# Nanobody variants against a Tc1-like transposase DDE domain

The target is a Tc1-like transposase DDE domain-containing protein from Cyanophyceae.

Target sequence: MQKQRVEFWQLVQGILAKDLIFIDESGVNLSMVRLFARSPKGQRAYGTRPQKRGKNVSLISAIGLKGLMATVSLLGTIDGLTFEAFVARKLVPKLWAGACVIMDNCSIHKAKEIEAMIQTAGARLIYLPPYSPDFSPIENCWSKIKNLLRSMAARSYPDLATAIENAFAQVSVEDLRGWFTHCCYCTSVD

Starting nanobody, numbered sequentially rather than by an antibody scheme: EVQLVESGGGVVQPGGSLRLSCAASGFTFSLYYMSWVRQAPGKGPEWVSSIGGYGGNTLYADSVKGRFTISRDNSKNTLYLQMNSLRPEDTALYYCARDNGFSLDGRFDVSSQGTLVTVSS

Co-folded model of the target and the binder:
């Protein structure tokens, strides 16, 4: 057993599952989605901050035991500014005192501004140990979302945005309870 | 109602410095990362720099790294670009923009009209 995995469990064992929030990024492969509509929109190709040229649409999502808390999508890869904006505008307004935000330990997650924003809401930040997707219920959520998206046959970026919303609408509280339990978080208060 | 108004452009010799300002109104400034964009004569727009809402997370185009510094003062709702060691290639219309950030169509949602910076001897 990896020492860092044991240390993670020691750190979270005193936290109620209802207070755990998992954040992660995932990608939808653009080669599987044949795009027939213009994207970005045809008004000046340089009218936005250039995102890294990517073959994927990237998703950032936050889930808790009670539901999807936030999700956003963008073309290309996620950088530190985009992640900071997600935390500031989509996550922090949904946090509560005593919440525990869990994410992997990648470089864009480690900016001091990220932890400071989370702490300002009265929440705490805990990083997953490396190579530990089995500790994260959001990995199960990604699996369901990607399976649903494959069946929806989106053909354009507007269609893909709608498909993503529809897929997340099919994530139930029962799904979340099952995924948290599968990752060995106790979902019973008694 | 969202407005961005820039100032500080002008004519400067190569090697000189200028500081651009962008006053923001109509939104909660600290919640948005902000960008500077420039458009040289006869060319398309070129992204220059971006800064996160808290002011610590910054990105620069390779062409300006080490010479330009982006900053913000959230108490004054103002974005800045300090441009040092200016070169003739920096001659452009400079404008500030609020980035949408979360759109598959990838548009800035608000931008200023721009201020001309001319670097010539």

All structures and binding effects described here are computed predictions, not measurements.

## The binder's loops around target Arg49 and Glu84

Problem: How does I51M/G53R/D105Y compare with the starting design, the initial reference?

Solution: It underperforms in silico. In the reference, the backbone of binder Gly53 in CDR2 hydrogen-bonds to target Glu84, Ile51 grazes target Leu81, and Asp105 has no lasting partner. The candidate cannot be placed reliably, so its contacts are unknown. Arginine may crowd a turn suited to glycine, but the replacements are not tested separately.

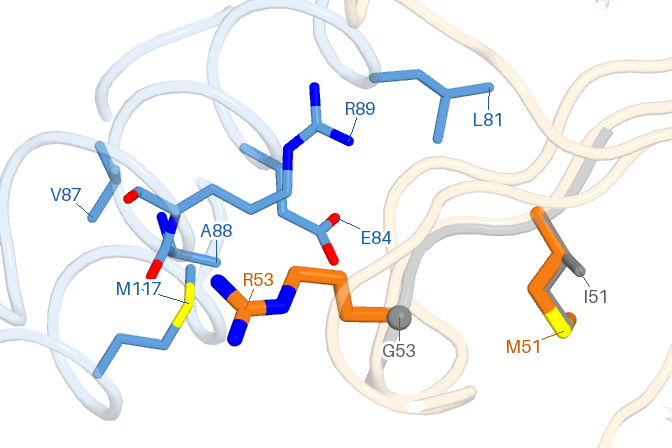
G53R and I51M overlaid on the reference pose near target Leu81 and Glu84, with old side chains gray, new ones orange and target residues blue. Dashes in these pictures mark polar contacts in a single prediction; a bond that most other predictions lack is treated as absent in the text.

Problem: What does N57V/F102Y/S103Y/F108N do?

Solution: This candidate underperforms the reference in silico. Binder Asn57 ordinarily hydrogen-bonds to target Glu84, which a valine side chain cannot do. In CDR3, Phe102 nestles among target Val72, Thr82, Ala85, Phe86, Arg89 and Lys90, Ser103 skims a target strand, and Phe108 rests on target Gly47 and Thr48. Several patches change at once, and no dependable pose shows which matters.

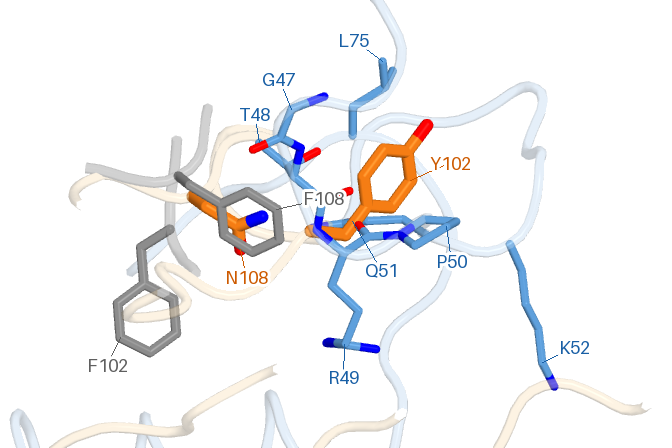
F102Y and F108N on the reference pose, with target Gly47, Thr48 and Leu75.

Problem: How does Y33R/N57W/F108Y fare?

Solution: In silico, it underperforms. Binder Tyr33 in CDR1 hydrogen-bonds to target Arg49 and lies against Leu81 and Ala85. An arginine here could bring two positive charges together. The candidate's placement is uncertain, however, and the larger side chains at 57 and 108 could also contribute.

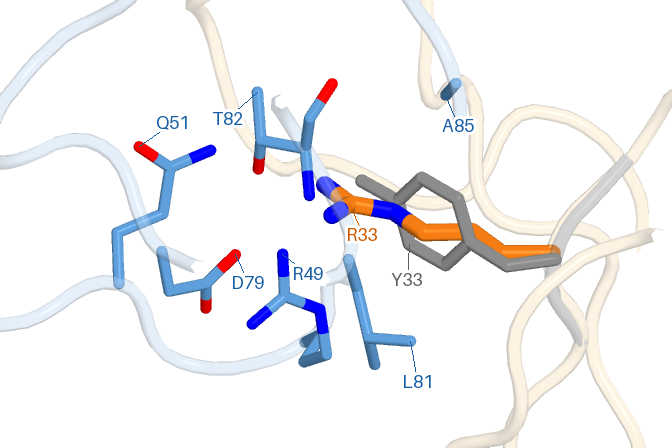
Y33R superimposed on the reference pose beside target Arg49, Leu81 and Ala85.

Problem: What follows from G52Y/G53N/S103T?

Solution: The combination underperforms in silico and has no well-defined pose. Both binder glycines sit near target Glu84, with Gly53 supplying a backbone hydrogen bond. Adding side chains may keep CDR2 from approaching the target helix, although an effect of Thr103 cannot be excluded.

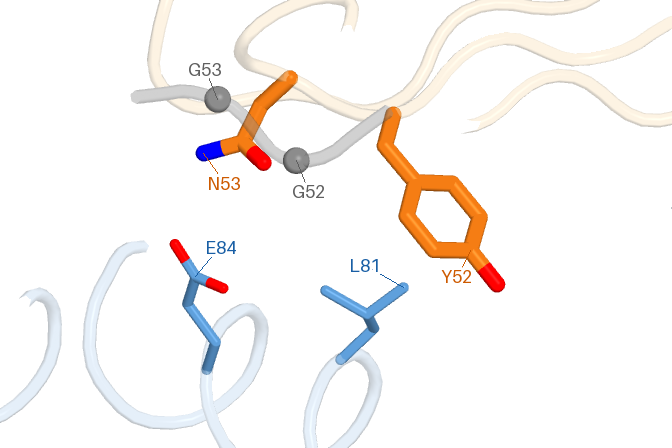
G52Y and G53N near target Leu81 and Glu84.

Problem: What happens with F108T alone?

Solution: The replacement underperforms in silico. Binder Phe108 covers target Gly47 and Thr48 and shares a main-chain hydrogen bond with Gly47. Threonine could make that bond too, yet no convincing complex emerges. The broad ring probably helps seat this part of CDR3 against the target loop.

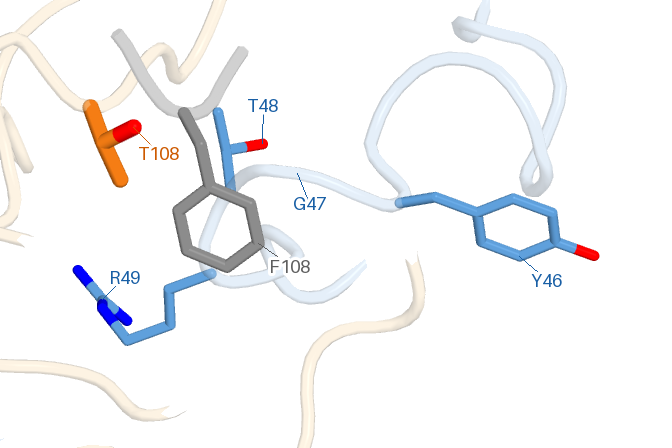
F108T beside target Gly47 and Thr48.

## CDR3, CDR1 and the target helix around Arg89

Problem: Where does G53R/D99Y/F102M stand?

Solution: It underperforms the reference in silico. Tyrosine removes the charge behind binder Asp99's salt bridge to target Arg49, methionine exchanges the enclosed Phe102 ring for a flexible chain, and arginine adds bulk near target Glu84. Any of these could be costly, and the new contacts remain unresolved.

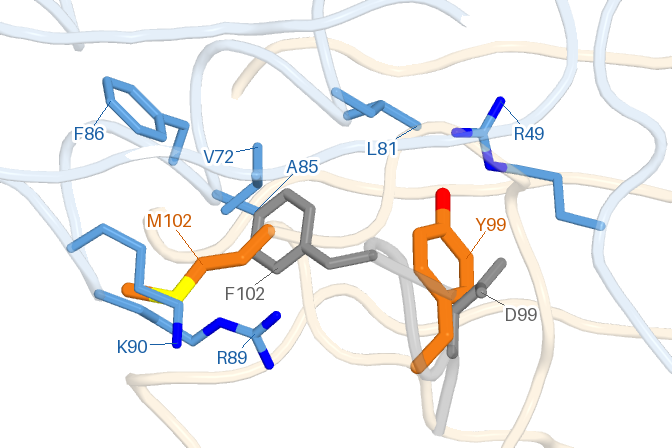
F102M and D99Y on the reference pose, with target Arg49, Val72 and Phe86.

Problem: What is the effect of S35D/G101D/F102H/F108L?

Solution: This set underperforms in silico, without a reliable placement. In the reference, binder Ser35 makes no persistent contact and Gly101 only brushes target Leu74 and Thr82. Losing both well-packed phenylalanines is a plausible cause, though the added acids may carry their own cost if shielded from water.

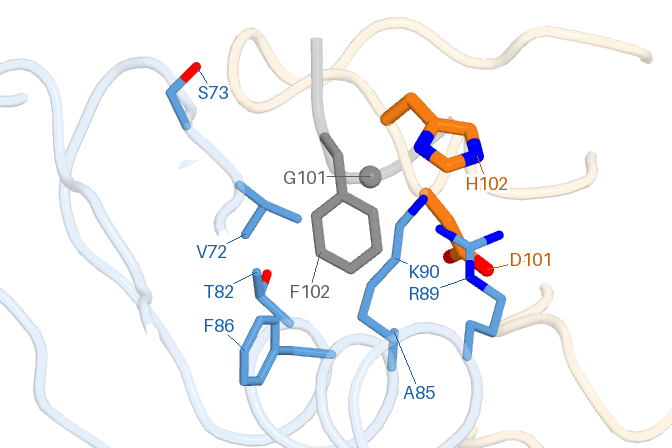
F102H and G101D overlaid on the reference pose near target Val72, Thr82 and Phe86.

Problem: How does L31V/F102Y/D105G compare?

Solution: The candidate underperforms in silico. Valine shortens binder Leu31, which leans on target Arg89, while glycine may loosen CDR3 at a position with no stable target partner. Tyrosine adds a hydroxyl that may fit poorly among target Val72, Ala85 and Phe86. With no trustworthy pose, these remain possibilities.

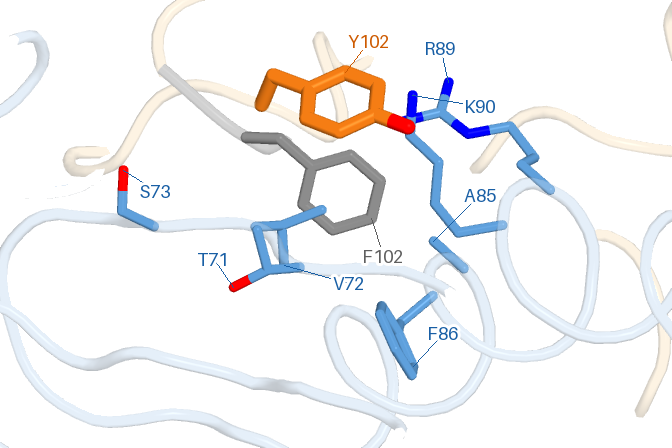
F102Y on the reference pose among target Val72, Ala85, Phe86 and Arg89.

Problem: What about F102Y/D105G/F108N?

Solution: It too underperforms in silico, and its position on the target is unclear. Binder Leu31 is intact here, but a small polar amide replaces the ring over target Gly47 and Thr48. Because this candidate shares F102Y/D105G with the previous one, neither isolates a cause.

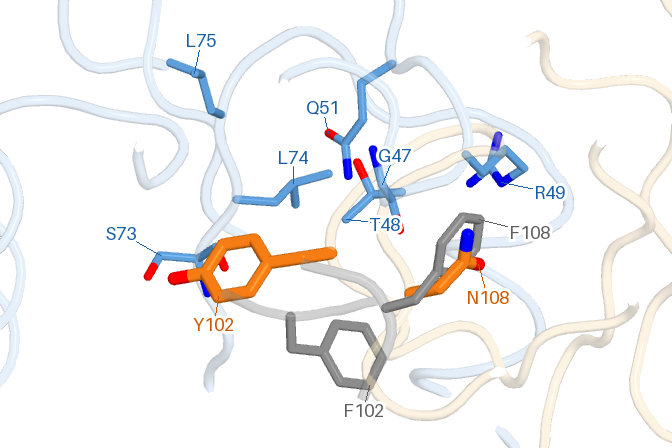
F102Y and F108N superimposed on the reference pose near target Gly47, Thr48 and Leu74.

Problem: What does D99N do by itself?

Solution: Asparagine underperforms aspartate in silico. Binder Asp99 forms a salt bridge with target Arg49, and the replacement keeps nearly the same shape while removing the charge. No reliable pose remains, which suggests that the charge pairing itself matters.

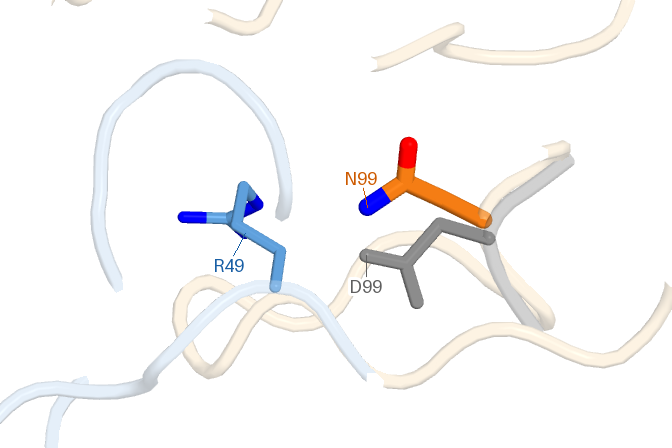
D99N on the reference pose opposite target Arg49.

Problem: How does the single replacement L31Q fare?

Solution: In silico, it underperforms the reference, which is still the starting design. Binder Leu31 lies against target Arg89, whose long side chain offers a hydrocarbon surface as well as a charge. Glutamine's flexible, polar end may suit that surface less well, though its contacts cannot be assigned.

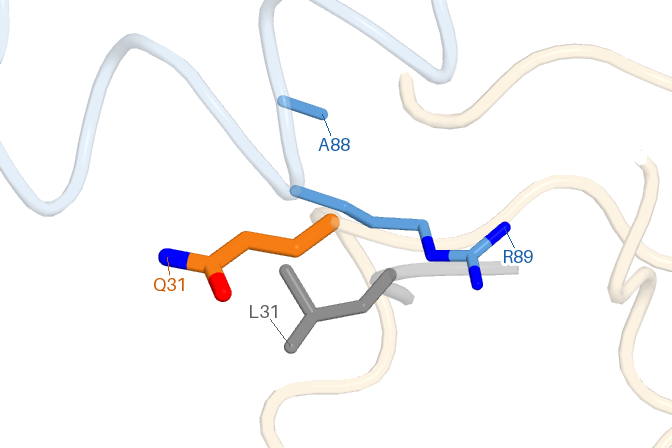
L31Q beside target Ala88 and Arg89.

## The target surface from Ser73 to Leu81

Problem: What comes of L31T/N57Y/G101E/R107G?

Solution: It outperforms the reference in silico by a wide margin and takes its place, carrying all four replacements forward. Binder Thr31 touches target Ala88 as well as Arg89. Tyr57 gives up the hydrogen bond to target Glu84 but spreads across Gly80 and Leu81. Glu101 makes only glancing contacts, including with the positively charged target Lys52 and Arg89, and Gly107, like the arginine before it, hardly engages the target.

The pose also shifts. Binder Ser103 gains main-chain hydrogen bonds with target Ser73 and Leu75, and Trp47 meets target Gly47, while binder Pro45 leaves target Tyr46 and Phe102 leaves Thr82. Strand pairing and a more negative CDR3 near basic target residues may both help, but no single replacement can be credited.

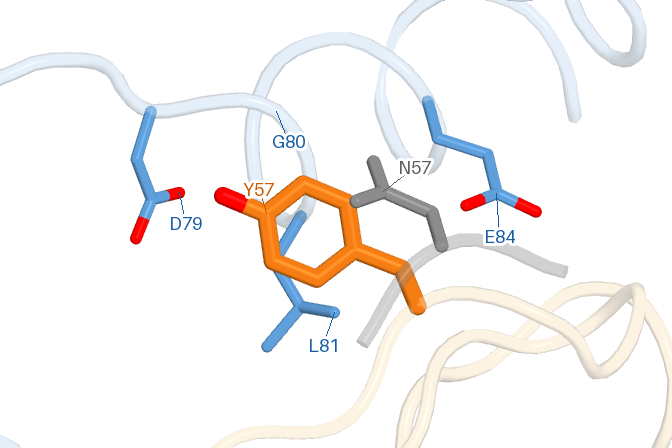
N57Y near target Gly80, Leu81 and Glu84.

Problem: What happens when Y57N restores the earlier residue?

Solution: The candidate roughly matches the reference in silico. Binder Asn57 keeps the contact with target Leu81 but not Gly80, and binder Trp47 parts from target Gly47. The tyrosine therefore seems unnecessary for the preceding gain. The reference is unchanged and keeps Tyr57.

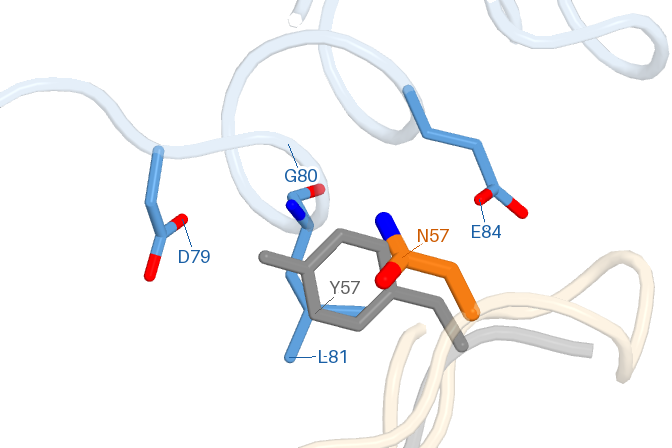
Y57N beside target Gly80, Leu81 and Glu84.

Problem: How does G52N/Y57D/E101V compare?

Solution: It underperforms heavily in silico, with no credible pose. Asparagine adds bulk where binder Gly52 skirts the target helix, aspartate could be repelled by target Glu84, and valine removes an acid near target Lys52 and Arg89. Their separate contributions are unknown.

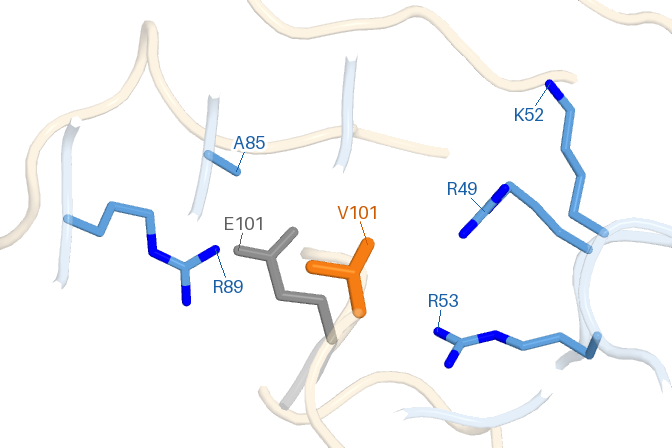
E101V with target Arg49, Lys52 and Arg89.

Problem: What is the result of Y33E/E101I/F102W?

Solution: In silico, this candidate underperforms by a large margin. It removes the binder Tyr33 ring from target Arg49 and Leu81, makes position 101 nonpolar, and enlarges Phe102, now surrounded by target Val72, Leu74, Ala85, Phe86, Arg89 and Lys90. Tryptophan may not fit there, or the loss of Glu101 may matter more. The modelled complex is too uncertain to tell.

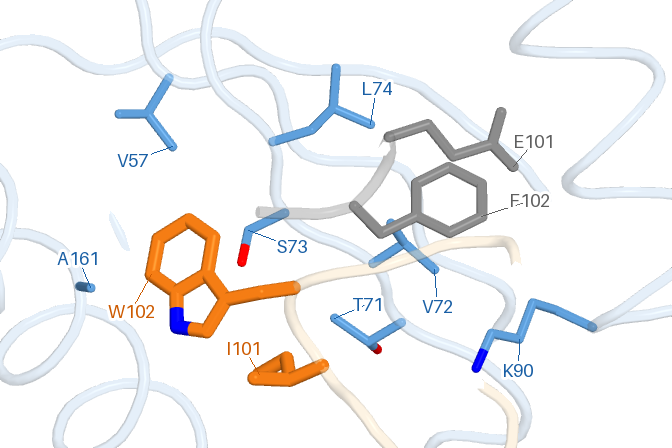
F102W and E101I near target Val72, Leu74 and Lys90.

Problem: Where does I51F/E101S/F102Y/S103I stand?

Solution: It greatly underperforms the reference in silico and cannot be positioned reliably. Binder Ser103 pairs with target Ser73 and Leu75 through its backbone, and a branched isoleucine might disturb that alignment. The lost charge at 101, the hydroxyl at 102 and the bulk at 51, which scarcely reaches target Leu81 in the reference, are other possible causes.

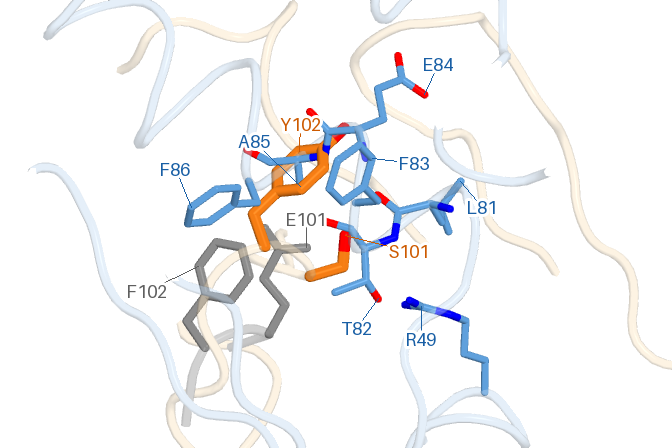
F102Y and E101S overlaid on the reference pose with target Arg49, Thr82, Ala85 and Phe86.

Problem: What does Y57R/D105L/G106K do?

Solution: This combination outperforms the reference in silico, and all three replacements are kept. Binder Arg57 preserves the packing against target Gly80 and Leu81, adding a salt bridge to Glu84 and a hydrogen bond to the Ile108 backbone. Its long stem and charged tip appear to suit this mixed surface. Binder Lys106 reaches target Leu75, where glycine had no regular contact, while Leu105, like the aspartate before it, has no steady partner. The gain belongs to the set as a whole.

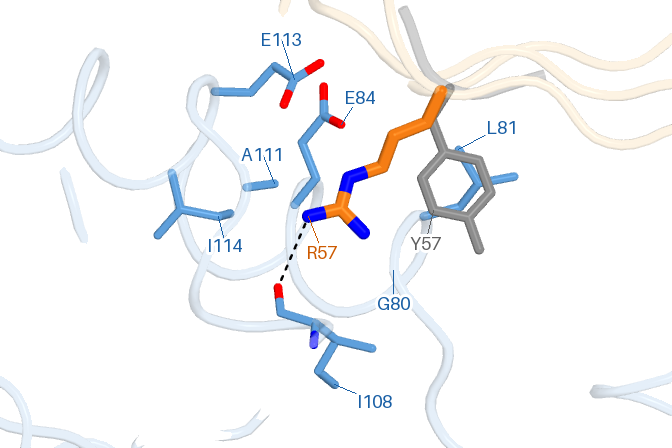
Y57R among target Gly80, Leu81, Glu84 and Ile108.

Problem: How does Y33A fare on its own?

Solution: Alanine outperforms tyrosine in silico, and the candidate becomes the reference. Binder Tyr33 hydrogen-bonds to target Arg49 and presses against both Arg49 and Leu81, whereas Ala33 only grazes them. Elsewhere, binder Asn100 gains a backbone hydrogen bond to target Arg89, and Leu105 settles against target Pro158. The binder also loses the Arg57 salt bridge, the Ser103 bond to target Ser73 and the Lys106 contact with target Leu75. These exchanges do not clearly explain the gain, but a smaller residue may give neighboring loops room to adjust.

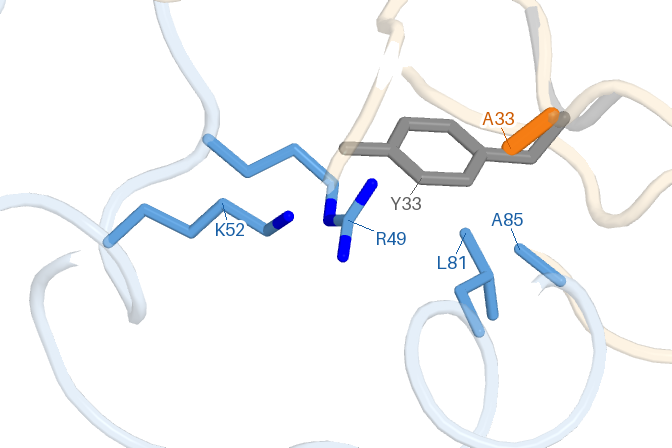
Y33A beside target Arg49, Leu81 and Ala85.

## The whole interface

The best design overall carries L31T/Y33A/N57R/G101E/D105L/G106K/R107G. It far outperforms the starting design in silico, and its interface is predicted with confidence.

Final sequence: EVQLVESGGGVVQPGGSLRLSCAASGFTFSTYAMSWVRQAPGKGPEWVSSIGGYGGRTLYADSVKGRFTISRDNSKNTLYLQMNSLRPEDTALYYCARDNEFSLLKGFDVSSQGTLVTVSS

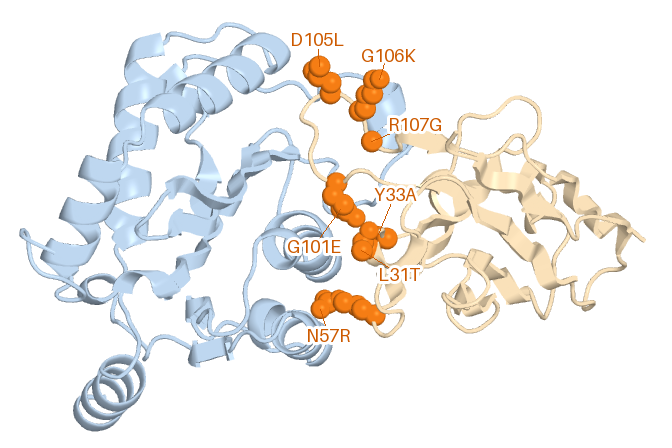
The final complex, with the target pale blue, the binder pale orange and side chains that differ from the start as orange spheres.

The predictions favor acidic binder residues facing the target's basic loop. Asp99 pairs with target Arg49, and even its neutral counterpart is disfavored. In the final model, binder Glu101 forms salt bridges with target Arg49 and Lys52 and hydrogen-bonds to Thr82, although its contribution is never isolated.

They also favor a CDR3 with substantial nonpolar side chains: Phe102 between target Val72 and the helix bearing Phe86, the unvaried Leu104 against target Val57, Leu74 and Tyr157, and Phe108 over target Gly47 and Thr48. The binder backbone at Ser103 pairs with target Leu75. Every candidate that replaces Phe102 underperforms in silico, though always with other changes present.

In the other binder loops, the favored design has a small residue at 33, a compact threonine at 31 against target Ala88 and Arg89, and glycines at 52 and 53 near target Glu84. Position 57 is more tolerant, with asparagine, tyrosine and arginine all able to rest on target Leu81. The clearest predicted changes to avoid, each tested alone in the starting design, are D99N, F108T and L31Q. Side chains at 52 or 53 and substitutes for Glu101 or Phe102 also look unfavorable, on the weaker evidence of combined replacements.